# Mutating a minibinder against a RelE/RelB antitoxin

The target is the antitoxin of a RelE/RelB toxin-antitoxin system from Bacillota.

Target sequence: MVPKKVGVIMQEVINATDVRRDWGRFIDNVVRLKPSLVKRNRDYLAAMSLEHLEVVLTPYRFTIEYEKEADDSLSGSLKELDIIANAASLGALKTEFAKELIEYAQEYMDEFDKYYGAPNRKAHFPYVMRVLIQKDEDAVRGLLDA

Starting binder sequence: QNRQQVFQEVQEANRELKAAFKAYIEADRSGNADDFEIARAIRRVEVTYAKYQEAKKRWIEALRQ

Co-folded model of the target and the binder:
């Protein structure tokens, strides 16, 4: 039964009991049709496919700011996060940033309440999610613009 | 001030920020820190973050020249 009072704009909010009753139909609808909102008492949650989440997260990419040193190596930082690196070439710099991004994103999620609640780090969350939903390091590397 | 020196200042500020953040995480995780100690750790993270952003701003301005 859908609650008579809905606290969000979306008209069709599915209660948690109905999701449990027909889990397979819920998953098929979320993956093949459209995102859903689910309600349990006063709590709402959203369900969406990774394909749709990728679209939501489209703006969350990384910009490399870098310079060449006297020895032809590169010094760089990311504009969007507080990560810096040095490497022998731009390709090596991108690879180093991709590795550091994955490490940070995994730590952020592993200690979510501490990271999300910390000064200046709530805004990192959509970037962290964009990294975590990629299939591998090469895909994360593809989020870097130089 | 040459650009290599300016980037070294960014690196130094980044290390201070990372250390401040680690100290905050450790204080919060231990469960023994009182509210004053947690607030101090938060303020240190905020101060080091601002210092890092200012150093990075100077480095970026140096790149344009």
């Amino acid at each position: 039964m859908v609650p008579k009072k809905v606290g969000v704009i979306m008209q069709e909010v599915i209660n948690a009991t109905d999701v449990r009753r027909d889990w397979g139909r819920f998953i098929d609808n979320v993956v093949r049709l459209k995102p859903s909102l689910v309600k349990r008492n006063r709590d709402y949650l959203a369900a969406m496919s990774l394909e749709h989440l990728e679209v939501v997260l489209t703006p969350y990419r990384f910009t490399i700011e870098y310079e060449k040193e006297a020895d032809d190596s590169l010094s760089g930082s990311l504009k969007e996060l507080d990560i810096i690196a040095n490497a022998a070439s731009l390709g090596a710099l991108k690879t180093e940033f991709a590795k550091e991004l994955i490490e940070y994103a995994q730590e952020y999620m592993d200690e979510f309440d501490k990271y999300y609640g910390a000064p200046n780090r709530k805004a990192h969350f959509p970037y962290v999610m964009r990294v975590l939903i990629q299939k591998d390091e090469d895909a994360v590397r593809g989020l870097l613009d130089a | 001030q040459n650009r290599q020196q300016v980037f070294q200042e960014v690196q130094e500020a980044n290390r201070e920020l990372k250390a401040a953040f680690k100290a905050y995480i450790e204080a919060d995780r231990s469960g023994n820190a009182d509210d004053f100690e947690i607030a101090r750790a938060i303020r240190r993270v905020e101060v080091t973050y601002a210092k890092y952003q200012e150093a990075k701003k100077r480095w970026i301005e140096a790149l344009r020249q």

Every structure and binding outcome described here is computed rather than measured.

## Y49S+Y52H+I60R

On the binder's second helix, Y49 rests against target N120, Y52 against target D82 and I84, and I60 against target E65. Together, the mutations are predicted to reduce affinity, so the starting design stays.

S49 hydrogen-bonds to N120 and R60 forms a salt bridge with E65, but H52 no longer reaches I84. The polar gains may not repay the loss of aromatic packing.

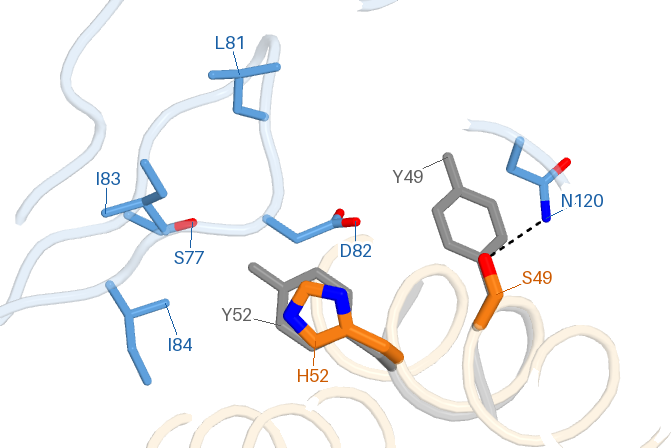
Y52H and Y49S near target D82, I84 and N120, with old side chains gray, new ones orange and target residues blue. Throughout, dashed lines are the polar contacts of just the one model drawn; the text counts only contacts that most of the models share.

## F7W

F7, on the binder's first helix, lies against S75 in a target strand. The variant's predicted binding outperforms the starting design, making it the best design so far.

W7 hydrogen-bonds to target S75 and spreads over G76, I84 and N86, while binder V10 gains contact with I84. The larger indole ring probably helps by covering more strand surface and supplying a hydrogen-bond donor that phenylalanine lacks.

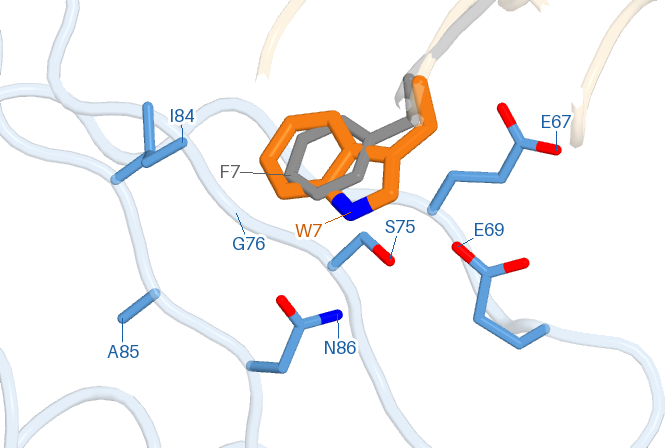
F7W beside target S75, G76, I84 and N86.

## V10A+I25K+L63V

Binder V10 touches target I84, I25 touches target K114, and L63 touches target E67. The expectation is that these mutations weaken binding, and they are dropped.

K25 gains a salt bridge to target E111 and a hydrogen bond to target Y115. However, A10 only grazes I84, and binder Y24 and W59 lose contact with target A118 and S77, respectively. Thinner packing may outweigh the new bonds.

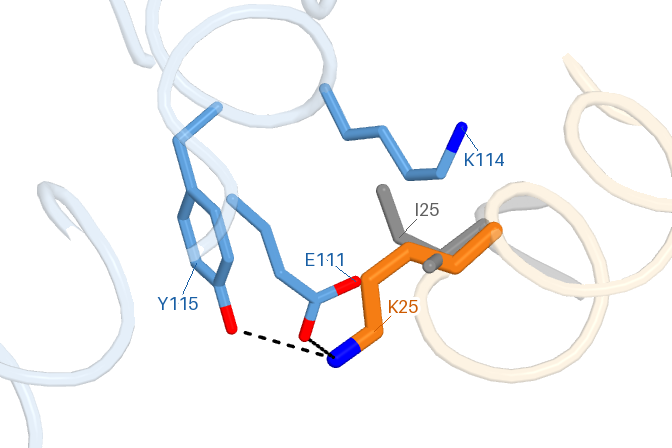
I25K with target E111, K114 and Y115.

## L17K+Y49R+K56G

Binder L17 meets target D82, Y49 meets target N120, and K56 hydrogen-bonds to the backbone of target L78. The modelled interface binds far worse, and the F7W design is retained.

No reliable pose emerges, so the new contacts are unknown. Positive charges near target R121 could be unfavorable, and glycine could destabilize the second helix, but both explanations are conjecture.

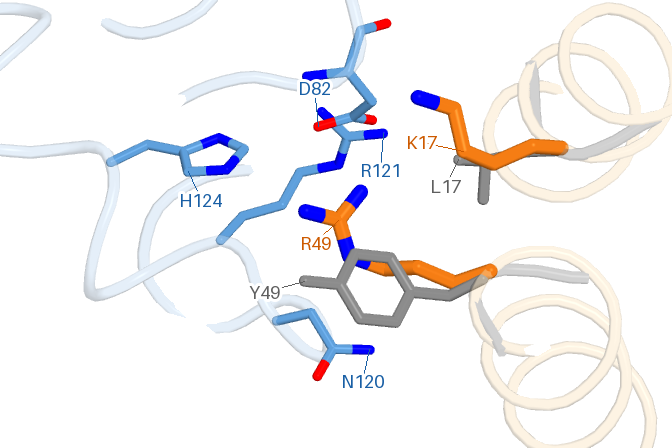
Y49R and L17K, laid onto the earlier design's pose, near target D82, N120, R121 and H124.

## R29F

R29, on the binder's first helix, forms a salt bridge with target E111. The predicted outcome is essentially no change in binding, and R29 stays.

F29 leans on target K114 instead, and binder I25 reaches target Y115. The salt bridge appears dispensable, at least when packing replaces it.

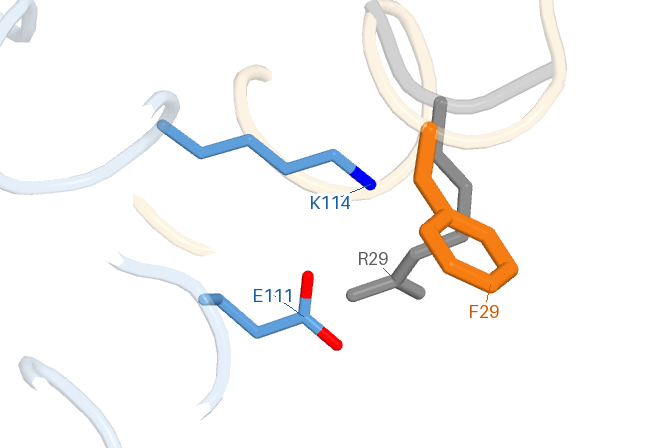
R29F beside target E111 and K114.

## D28E+Y52F+L63I

Binder D28 just brushes target K114, Y52 covers target D82 and I84, and L63 sits against target E67. This combination is computed to enhance affinity and becomes the best design so far.

The longer E28 settles against K114, and binder I25 gains target Y115. F52 and I63 keep their predecessors' partners, so the tyrosine hydroxyl seems unnecessary. Fuller packing around K114 may help, although no mutation can be credited individually.

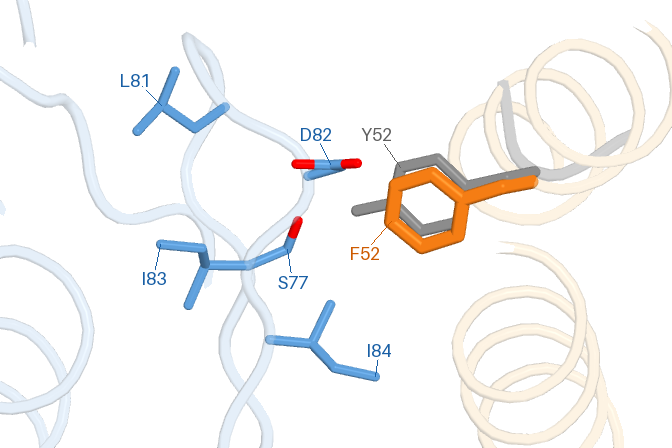
Y52F near target L81, D82 and I84.

## R29Y+E46T+I63L

Binder R29 engages target E111 and K114, E46 rests on target P119, and I63 on target E67. In the prediction, the variant underperforms the best design so far and is set aside.

Y29 and T46 make only marginal contact, L63 still meets E67, and binder W7 loses a hydrogen bond to target N86. Since R29F gives up the salt bridge without evident cost, looser packing is the likelier explanation.

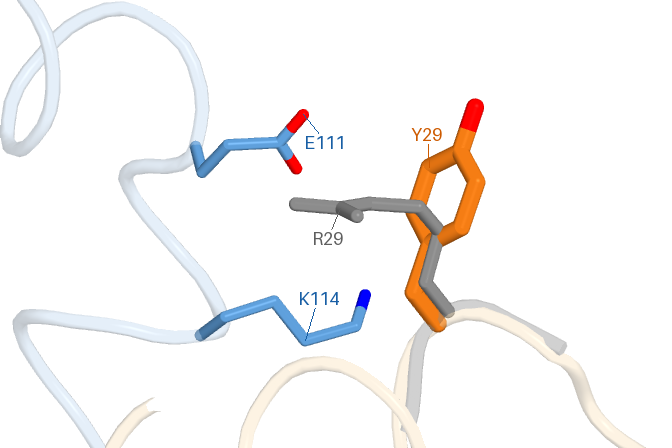
R29Y near target E111 and K114.

## R3L+K56A+I63K

Binder R3 pairs with target E67, which I63 also touches, while K56 contacts target S77 and the L78 backbone. These mutations are expected to weaken binding and are not kept.

K63 gains a salt bridge with target E65, but L3 cannot form one with E67, and A56 has no stable partner. Binder W7 and W59 also lose target N86 and G76, respectively. One new charge pair apparently cannot offset these losses along the strands.

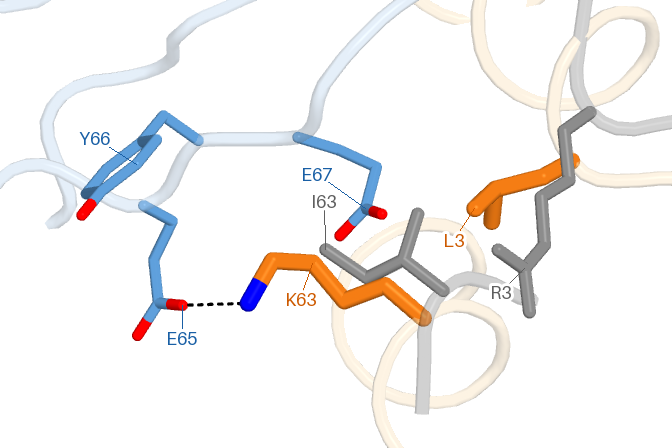
I63K and R3L with target E65, Y66 and E67.

## V10I+R29L+I63A

Binder V10 lies on target I84, R29 on target E111 and K114, and I63 on target E67. The variant is predicted to bind far worse and is discarded.

L29 and A63 still touch the same residues, though without the E111 salt bridge, and I10 scarcely reaches I84. Binder W7 loses its hydrogen bonds to target S75 and N86 and its packing on G76. This disturbance may explain the large drop, but which mutation causes it is unclear.

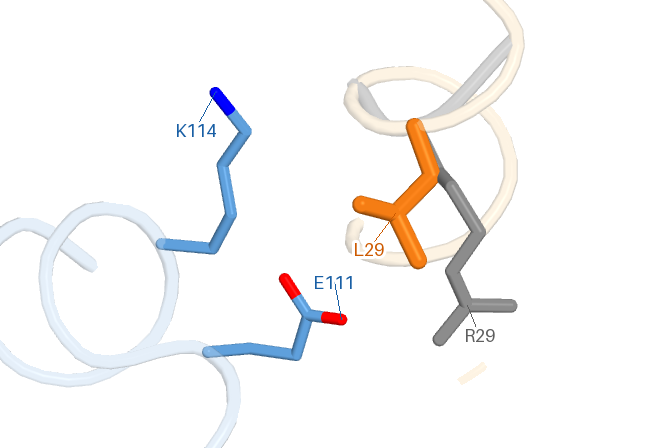
R29L beside target E111 and K114.

## E28V+E46L+Y49F

Binder E28, E46 and Y49 rest on target K114, P119 and N120, respectively. Modelled engagement of the target is about unchanged, so the mutations are not adopted.

Each replacement keeps its partner. These contacts seem to depend more on packing than on the carboxylates or the hydroxyl.

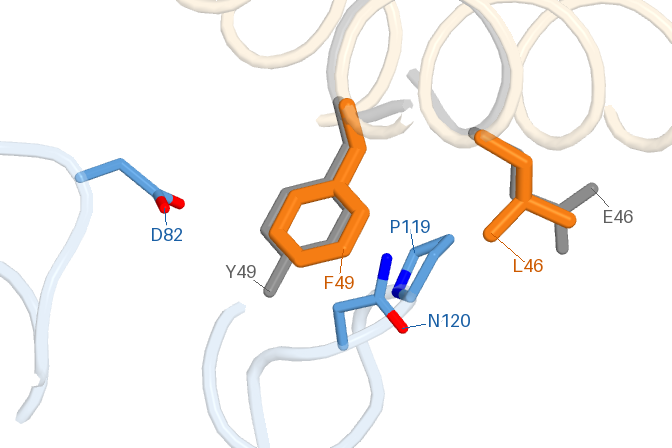
E46L and Y49F near target D82, P119 and N120.

## L17F+Y49W+I60V

Binder L17 touches target D82, Y49 target N120, and I60 target E65. The set is predicted to be affinity-reducing and is left behind.

All these contacts persist, and F17 also reaches target R121, so the contacts do not explain the loss. The larger rings may fit awkwardly against the target's loops.

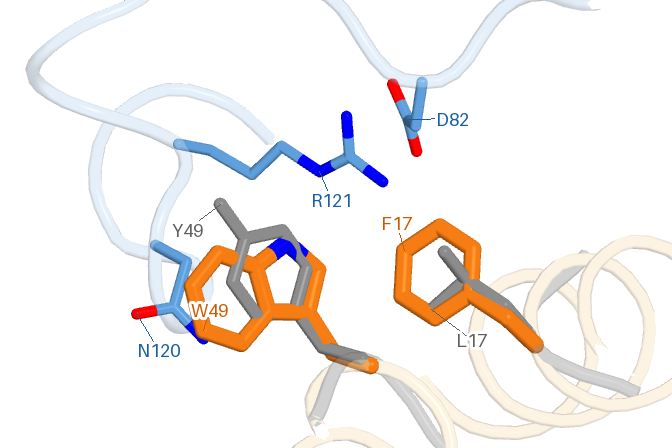
L17F and Y49W with target D82, N120 and R121.

## N14H

N14, on the binder's first helix, hydrogen-bonds to the backbone of target D82 and lies against I84. The variant's computed binding parallels the best design so far, and N14 remains.

H14 preserves both interactions, suggesting that either hydrogen-bonding side chain can serve.

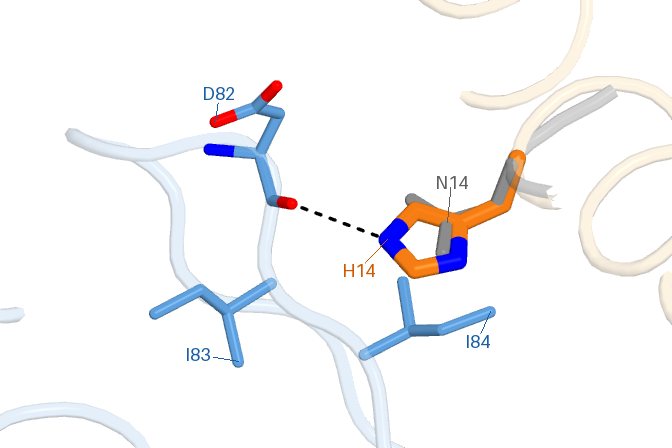
N14H beside target D82, I83 and I84.

## L17Q+Y49F+I63V

Binder L17 contacts target D82, Y49 target N120, and I63 target E67. The prediction is weaker binding, so nothing carries forward.

Q17 and binder Q53 gain hydrogen bonds to D82, F49 also touches it, and V63 stays on E67. Because Y49F was tolerated in an earlier combination, suspicion falls on the polar Q17 or the smaller V63. Added hydrogen bonds may not repay the cost of removing water from polar groups.

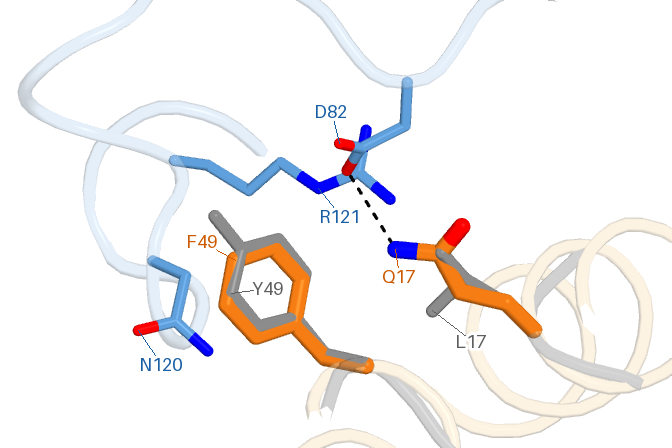
L17Q and Y49F near target D82, N120 and R121.

## I60V

I60, late in the binder's second helix, leans on target E65. The modelled interface binds about the same, and I60 is kept.

V60 maintains the contact, and binder K56 gains a hydrogen bond to the target L81 backbone. This suggests that the aromatic mutations account for the loss with L17F+Y49W+I60V.

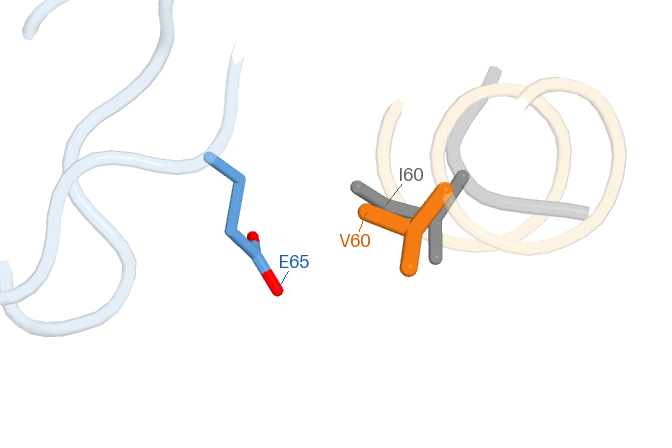
I60V beside target E65.

## E28L+I42S+V45E

Binder E28 lies against target K114, while I42 and V45 both touch target P119. The predicted outcome is an improvement, and this becomes the best design so far.

E45 forms a salt bridge with target R121, and binder Y49 gains packing on target D82 and a hydrogen bond to H124. L28 stays on K114, whereas S42 hardly touches P119 and binder F21 loses target A118. The new charge pair is a plausible contributor, though it is not tested alone.

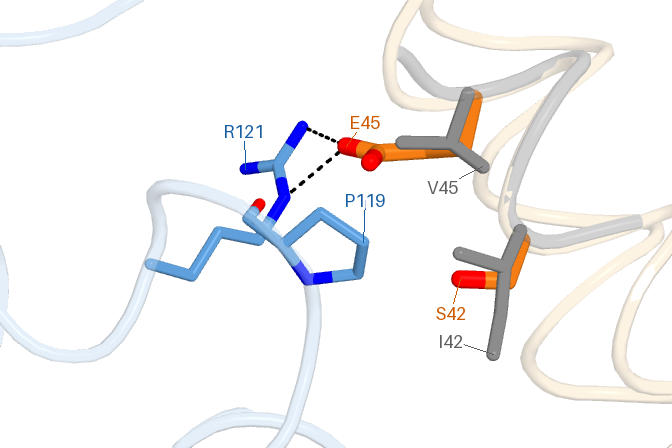
V45E and I42S with target P119 and R121.

## V10L+N14H+N32K

Binder V10 and N14 touch target I84, and N14 also bonds to the target D82 backbone. N32, in the binder's loop, has no consistent partner. The mutations are computed to be roughly affinity-neutral and are not retained.

H14 keeps its contacts, L10 skims I84, and K32 remains unengaged. Binder K56 gains a hydrogen bond to the target K79 backbone, while W7 and Q11 lose theirs to the target strands. The contacts do not explain why this costs so little.

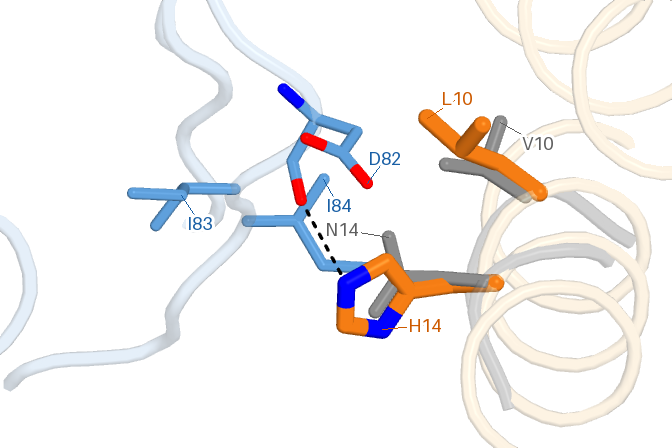
N14H and V10L near target D82, I83 and I84.

## The resulting complex

The best design overall carries F7W+D28L+I42S+V45E+Y52F+L63I relative to the start. It is predicted to bind far better than the starting design, with a confidently modelled interface.

Final binder sequence: QNRQQVWQEVQEANRELKAAFKAYIEALRSGNADDFEIARASRREEVTYAKFQEAKKRWIEAIRQ

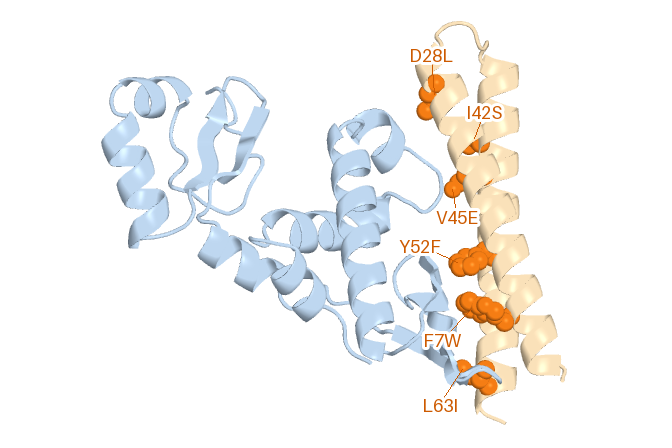
The whole final complex, with the target pale blue, the binder pale orange and side chains that differ from the start as orange spheres.

## What this target wants from a binder

Along the target's strands, the predictions favor broad aromatic packing. Tryptophan at binder position 7, covering target S75, G76, I84 and N86, is the only gain traced to a single mutation. Binder W59, never mutated, covers the adjoining surface, with R3 and I63 at target E67 and K56 at the target L78 backbone.

Around target D82 and I84, the favored binder has valine at 10, a hydrogen-bonding residue at 14, leucine at 17 and phenylalanine at 52. Near target K114 to H124, it has packing side chains at 21, 25 and 28, glutamate at 45 facing R121, and tyrosine at 49. Binder position 29 tolerates phenylalanine, and 60 tolerates valine.

The predictions argue against trading packing for polar contacts alone. Every design that replaces binder L17, removes K56 or shrinks residue 63 fares worse, although each also carries other mutations.